Target, a BlaI/MecI/CopY family transcriptional regulator from a Gemmatimonadales bacterium: MNGLPEDVRTFLHQHVDSVEQLEVLLLLWRAPERGWTSEEVATAVYSHPSSVVRRLAMLLGQGLLREREPGCYQYAPRTADLHDTVTRLDHTYRERRVAVVTLIASKPIENVRAFSDAFRIRRKKEE

Starting binder, a nanobody: QVQLQESGGGLEQPGGSLRLSCATSGVISSLNSVGWYRQAPGKQRELVATFLRGGTILYADFVEGRFTISRDNAKNTVYLQMNGLRPEDTAVYYCHATRLNPRIGLVTQYWGQGTQVTVSS

The predicted pose of the binder on its target:
Amino acid sequence: MNGLPEDVRTFLHQHVDSVEQLEVLLLLWRAPERGWTSEEVATAVYSHPSSVVRRLAMLLGQGLLREREPGCYQYAPRTADLHDTVTRLDHTYRERRVAVVTLIASKPIENVRAFSDAFRIRRKKEE
Amino acid sequence: QVQLQESGGGLEQPGGSLRLSCATSGVISSLNSVGWYRQAPGKQRELVATFLRGGTILYADFVEGRFTISRDNAKNTVYLQMNGLRPEDTAVYYCHATRLNPRIGLVTQYWGQGTQVTVSS
Repeated sequence: MNGLPEDVRTFLHQHVDSVEQLEVLLLLWRAPERGWTSEEVATAVYSHPSSVVRRLAMLLGQGLLREREPGCYQYAPRTADLHDTVTRLDHTYRERRVAVVTLIASKPIENVRAFSDAFRIRRKKEE
Repeated sequence: QVQLQESGGGLEQPGGSLRLSCATSGVISSLNSVGWYRQAPGKQRELVATFLRGGTILYADFVEGRFTISRDNAKNTVYLQMNGLRPEDTAVYYCHATRLNPRIGLVTQYWGQGTQVTVSS
């Protein structure tokens, strides 16, 4: 079984709980200079604004977005390494769609009570 | 502000070769990424090949070893050697670069104007 790059696997494990969240991230990554409202994002990813608002909040807390003004989100990765990982993630998702979706679907999902926990801004590799 | 200018596109027969060049107005080593995308009519732009920071290279799977990206830092030029051309490679090829300001996380994209590659069927 191959061949998701290690940084992509780690990123998906740590930061991506759903295909919707992945698609929201990559939408904004594709147009990094644009600010987006939750309504615009929801339209672009064929979803509902209430779900998208939650995904945007998660990505913001993970240091992948900034809020330019209230309700206006922009791709803003905290580090160059994080940006490289997201670039490789987009490439990997396009080339290995089923593998990426399968990895996301196989992650442990904590119960609803834990979903509001703040996500880590950054996680160093432990090995 | 980084300016990108492509050259080297043209018409080729299947199995032929082309070499694309992208002259950059900035220092290539200061960019977070620099490389090539392509867009065929009716399709979205797609990555062909790019350098990432530190010199790591990504290639799209469709390249299948036929294309090689390279750079000359002294000339601030990036190249795409395209061998074994196929009709499916027909597209506008764009030079693309990004620069990250790590202080605020701002990513700036730069696109060239594109160069047409046409491979006859």

The site spanned the target's helix from A80 to E95, the loop from A76 to T79, and nearby P32, E33, R66, Q74 and Y75. The nanobody met the helix mainly through CDR2 and framework residues, while CDR3 reached across to the loops. Numbering is sequential along each chain and follows no antibody scheme. All structures here were modelled, and all binding effects were predicted from those models, with nothing measured.

## Design 1: G105->I

G105->I was expected to weaken binding. In CDR3, the glycine had only skimmed target Y75, A76 and P77. Isoleucine packed against target R78, and contacts appeared elsewhere, but binder N32 lost its hydrogen bond to target D84. The larger side chain may have nudged the surrounding interface, though the contacts gave no clear cause.

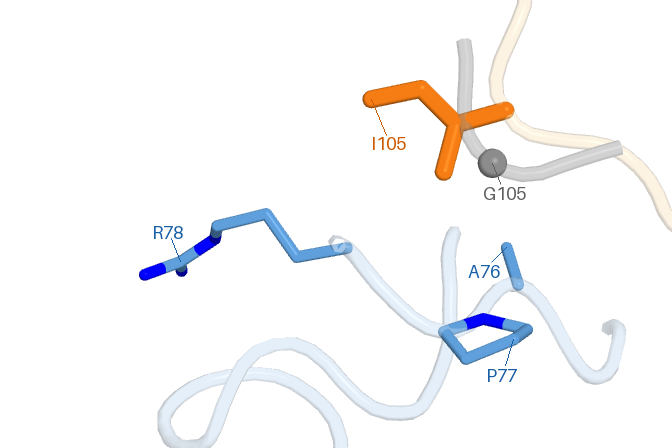
G105->I beside target A76, P77 and R78, with the old side chain in gray, the new in orange and the target in blue. These views use one predicted model apiece and draw its polar contacts as dashes; the text follows the consensus of the predictions, so the two can differ.

## Design 2: T108->N

The predicted effect of T108->N on target engagement was neutral. Asparagine turned a glancing CDR3 contact with target E33 into a hydrogen bond, and a few contacts formed elsewhere. Such a bond may gain little when water can serve the same groups. The starting design remained the current lead.

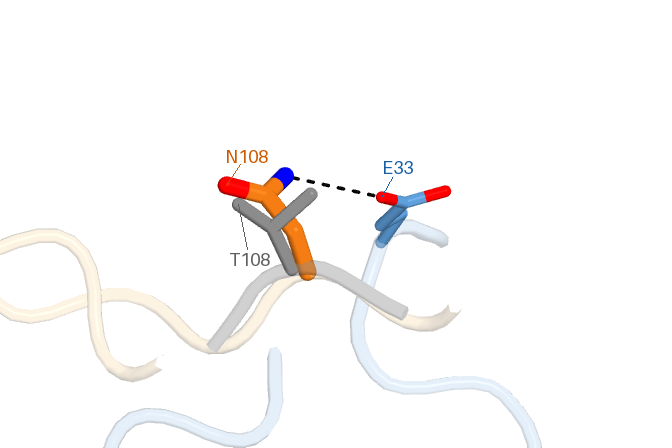
T108->N next to target E33.

## Design 3: V107->L

Modelled binding after V107->L fell sharply. This CDR3 valine had nestled among target P32, Y75, P77 and H83, whereas the leucine variant could not be placed reliably. Both residues are hydrophobic, so the likely problem was shape: leucine is longer and branches farther from the backbone.

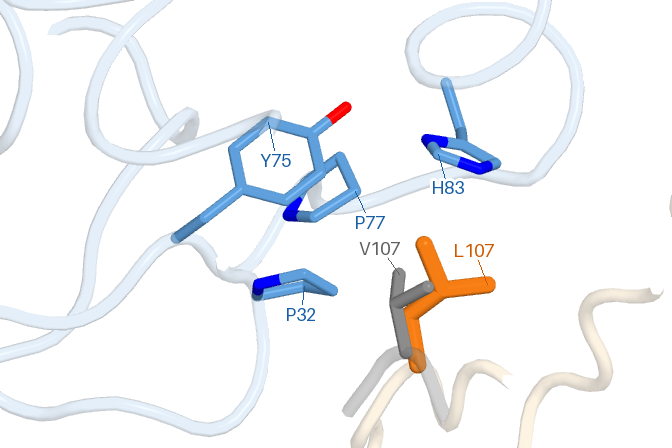
V107->L laid onto the earlier pose, among target P32, Y75, P77 and H83.

## Design 4: R53->N

R53->N was expected to weaken binding greatly. The CDR2 arginine had rested against target A80 and formed a salt bridge with D81. With asparagine, no convincing binding arrangement emerged, plausibly because a short, neutral side chain supplies neither the reach nor the charge.

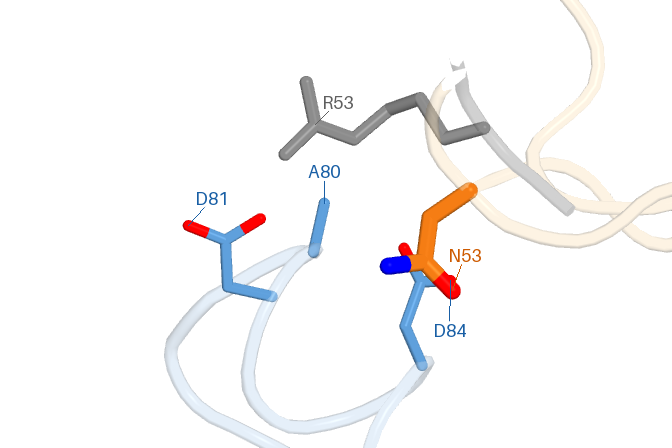
R53->N laid onto the earlier pose, with target A80, D81 and D84.

## Design 5: G54->S

For G54->S, the predicted effect on engagement was an improvement. The CDR2 glycine had made no consistent contact, while serine hydrogen-bonded to target D84 through a backbone interaction. Binder L52 also settled against target T87, although N32 lost its bond to D84. Serine may have favored a useful loop shape. This became the current lead.

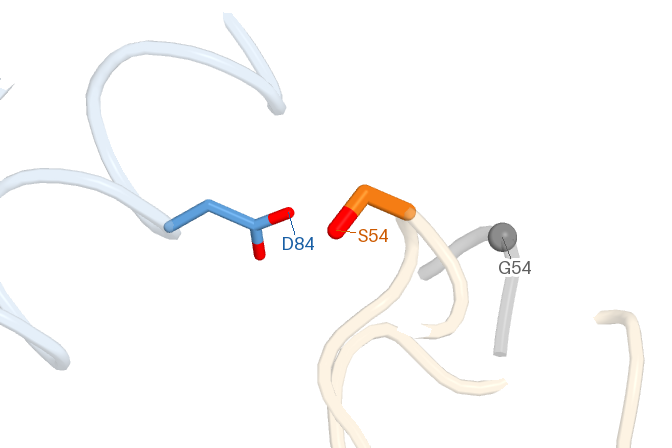
G54->S beside target D84.

## Design 6: L100->W

Computed binding after L100->W improved. Leucine in CDR3 had touched only target A80, but tryptophan spread over R78, T79 and A80 and hydrogen-bonded to the backbone of P77. Its broad ring and NH donor seemed well suited to this junction of loop and helix. Binder N32 also regained its bond to target D84, and L106 reached target R66. The change was carried forward.

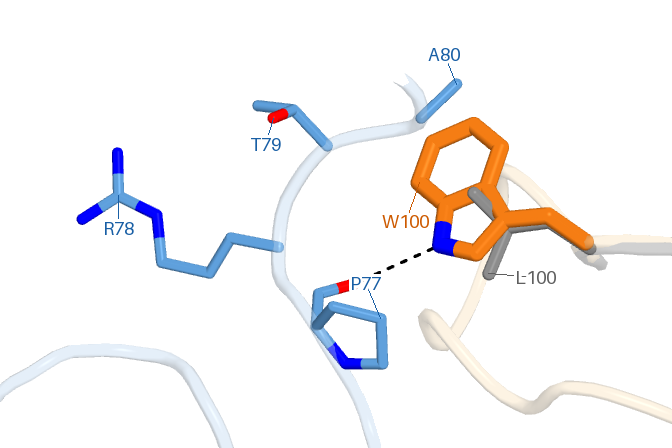
L100->W with target P77, R78, T79 and A80.

## Design 7: N32->S/L106->I

N32->S/L106->I was expected to improve binding. In CDR1, serine only brushed target H83 and D84, giving up asparagine's packing and hydrogen bond. In CDR3, isoleucine stayed against target R66 but let go of Q74. The thinner contacts did not explain the gain, and neither change could be credited alone. Both entered the current lead.

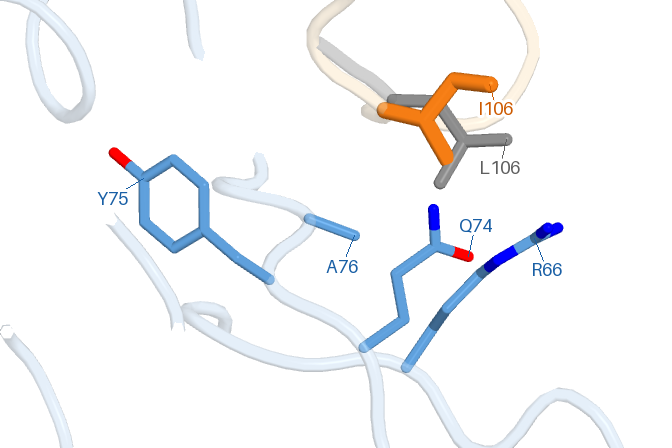
L106->I near target R66, Q74, Y75 and A76.

## Design 8: L58->T/V107->T

Predicted engagement with L58->T/V107->T was far below that of the current lead. L58 in CDR2 had lain against target R88 and H91, and V107 had filled its niche by target Y75 and P77. The variant had no dependable pose. Threonine put a hydroxyl into each nonpolar contact, and either or both could have been responsible.

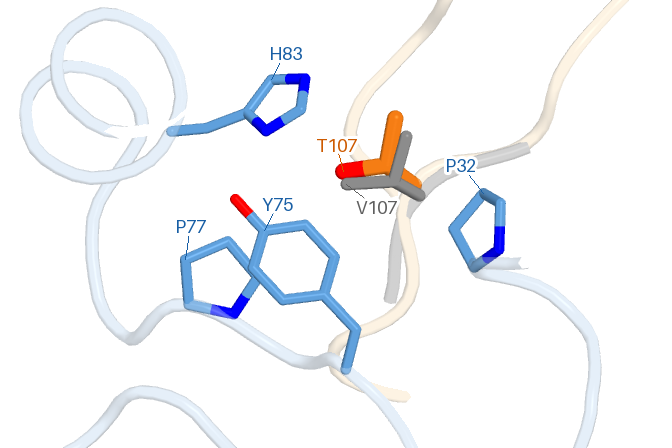
V107->T laid onto the earlier pose, among target P32, Y75, P77 and H83.

## Design 9: G105->T

Modelled binding after G105->T was about the same, and glycine stayed. Threonine packed against target A76 and R78, where glycine had merely grazed the loop. Since isoleucine had also reached R78 and fared worse, this spot appeared to tolerate a modest side chain without rewarding extra contact.

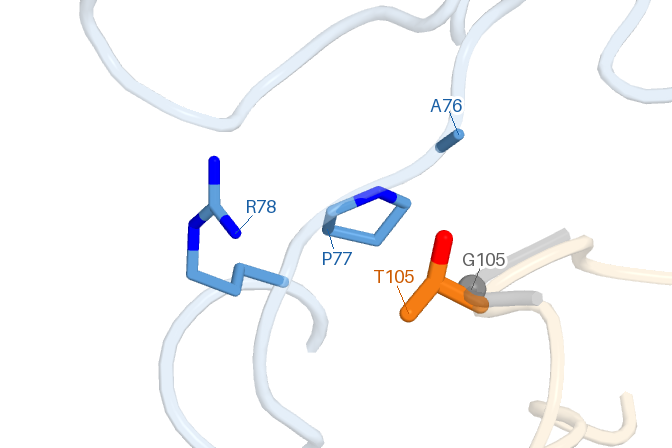
G105->T beside target A76, P77 and R78.

## Design 10: I106->E

I106->E was expected to weaken binding severely. Isoleucine had leaned on target R66, and although glutamate might seem a natural partner for arginine, the variant found no reliable pose. The contact probably depended on nonpolar packing, which an opposite charge could not replace.

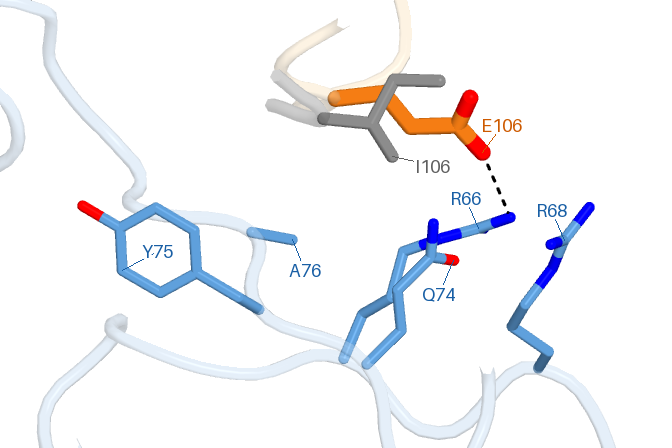
I106->E near target R66, R68, Q74, Y75 and A76.

## Design 11: S54->D/T108->A

The computed effect of S54->D/T108->A on engagement was negligible. By now S54 only skirted target D84 and R88, and aspartate just brushed R88. Alanine, like T108, hardly met target E33. Binder R53 gained packing on target D84, while Q109 lost its backbone hydrogen bond to E33. The current lead stood.

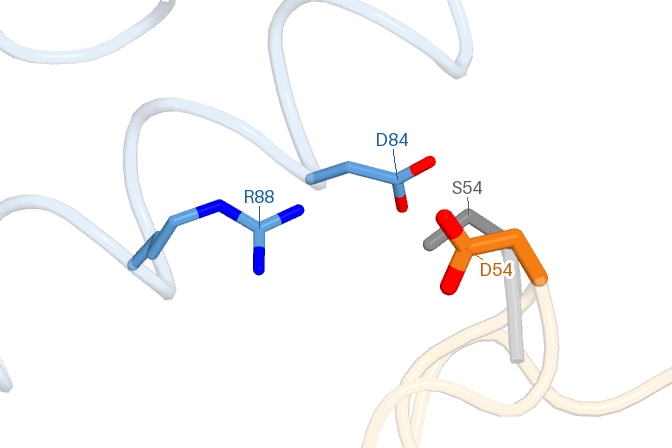
S54->D with target D84 and R88.

## Design 12: Y59->N

Predicted binding after Y59->N was essentially unchanged. This CDR2 position hydrogen-bonded to target H91 through the backbone both before and after, which would explain why the aromatic ring was dispensable. Tyrosine was retained.

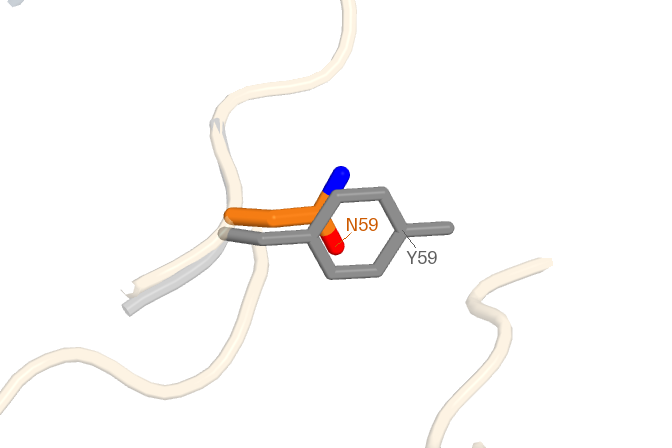
Y59->N, with no target residue close enough to be drawn.

## Design 13: S32->L

S32->L was expected to reduce binding. Leucine packed on target A80 and H83, where serine had barely reached H83 and D84. Added packing again failed to help, perhaps because a bulky nonpolar group suited this partly polar patch poorly. The design was set aside.

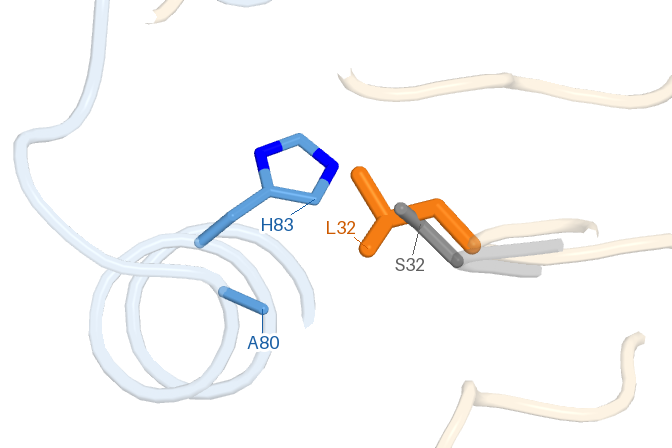
S32->L beside target A80 and H83.

## Design 14: L52->E/S54->F

With L52->E/S54->F, predicted engagement dropped steeply. Glutamate traded leucine's packing on target T87 for a salt bridge with R88. Phenylalanine made only a faint contact with target D81, in place of serine's light touch on D84 and R88. Lost packing, a poorly accommodated ring or both may have outweighed the new charge pair.

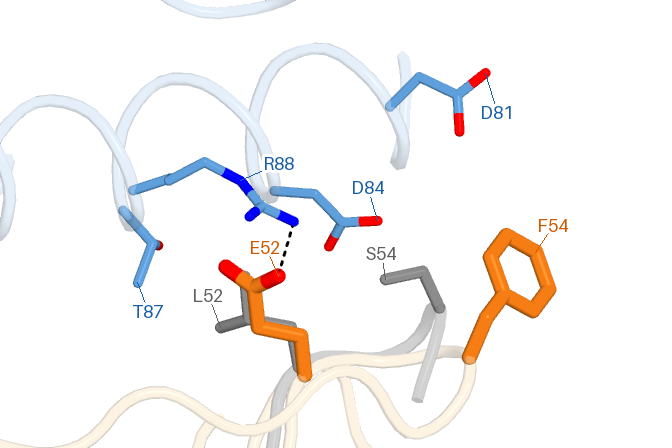
L52->E/S54->F with target D81, D84, T87 and R88.

## Design 15: L58->R/W100->V

Computed binding after L58->R/W100->V was much weaker, with no trustworthy pose. Arginine brought a positive charge to where leucine had met target R88 and H91. Valine lacked both tryptophan's reach over target P77 to A80 and its hydrogen bond donor. Either change could account for the loss.

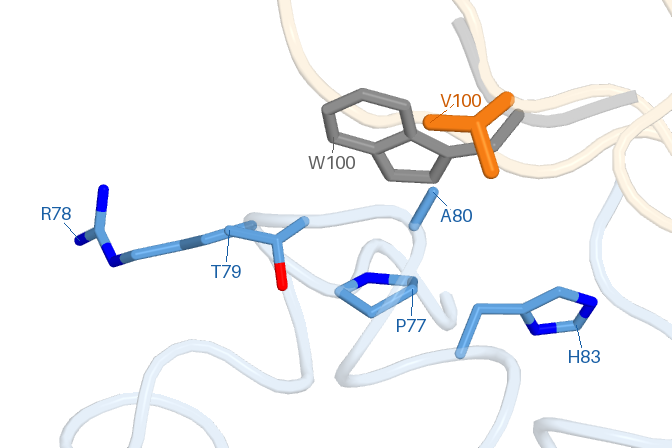
W100->V near target P77, R78, T79, A80 and H83.

## Design 16: L52->Y/T98->Y

L52->Y/T98->Y was expected to weaken binding substantially. L52 had sat against target T87, and T98 in CDR3 had lightly touched target H83. The nanobody now took a different pose, with Y52 grazing target V101 and Y98 packing on target V19. The original arrangement may have lacked room for one or both rings.

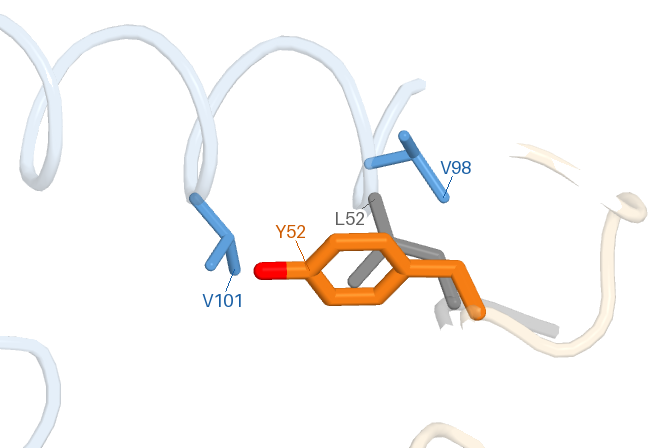
L52->Y with the old binder laid onto the new pose, near target V98 and V101.

## Design 17: I106->Y

The modelled effect of I106->Y on engagement was a large reduction. Isoleucine's contact with target R66 gave way to a complex that could not be placed with confidence. Together with the glutamate result, this suggested a preference for a medium-sized aliphatic side chain over a charge or a large ring.

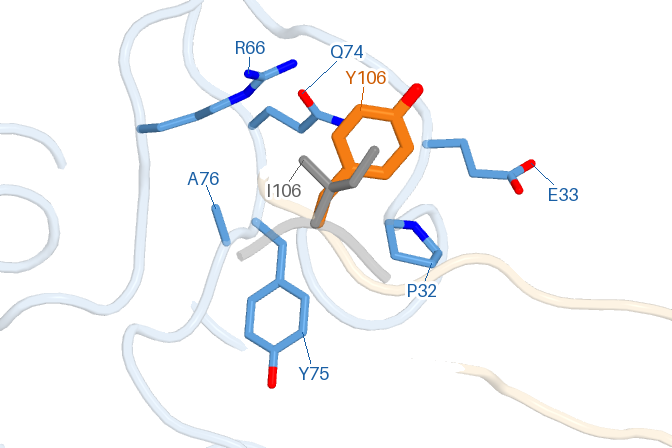
I106->Y laid onto the earlier pose, with target P32, E33, R66, Q74, Y75 and A76.

## Design 18: W100->S

Predicted binding after W100->S was far weaker. Serine barely reached target H83, losing the packing along P77 to A80 and the hydrogen bond to the P77 backbone. New contacts from binder S54 to target D84 and from I106 to target Q74 did not compensate. Made alone, this change supported tryptophan's role as an anchor.

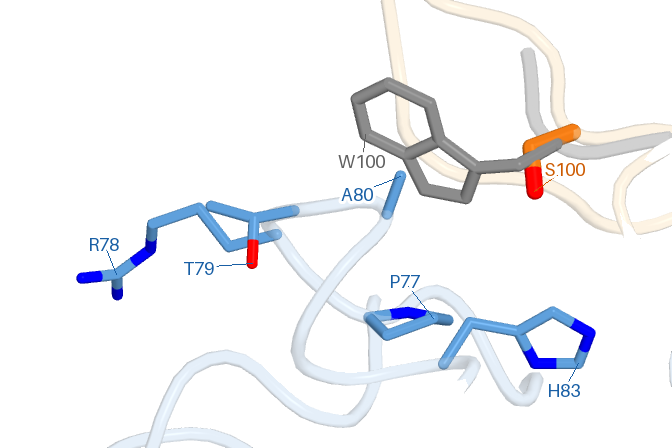
W100->S with target P77, R78, T79, A80 and H83.

## What the predictions favor

The best design overall was design 7, carrying N32->S/G54->S/L100->W/L106->I. Its modelled interface was confident, and its predicted binding was far better than that of the starting nanobody.

Final sequence: QVQLQESGGGLEQPGGSLRLSCATSGVISSLSSVGWYRQAPGKQRELVATFLRSGTILYADFVEGRFTISRDNAKNTVYLQMNGLRPEDTAVYYCHATRWNPRIGIVTQYWGQGTQVTVSS

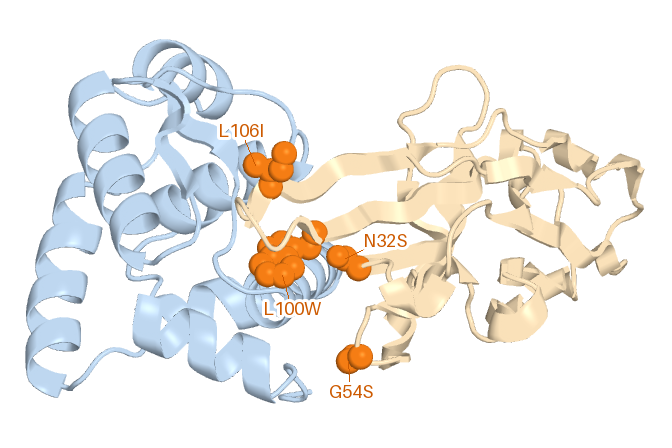
The whole final complex, with the target in pale blue, the binder in pale orange and side chains that differ from the start as orange spheres.

The predictions favored a CDR3 with closely fitted side chains: tryptophan at 100 to cover target P77 to A80, compact valine at 107 among target P32, Y75, P77 and H83, and an aliphatic residue at 106 against target R66. Along the helix, they favored arginine at binder 53, paired with target D81. Leucines at binder 52 and 58 also looked worth keeping against target T87, R88 and H91, although they were only changed in pairs with other positions.

Binder L47, D61 and Q109 contributed contacts but were never varied. Positions 59 and 108 tolerated substitution, while small residues suited 32, 54 and 105. The models argued against shrinking the anchors at 53 and 100, lengthening 107, putting glutamate or tyrosine at 106, or adding hydrophobic bulk at 32 and 105. On this target, a new contact alone was a poor guide to better predicted binding.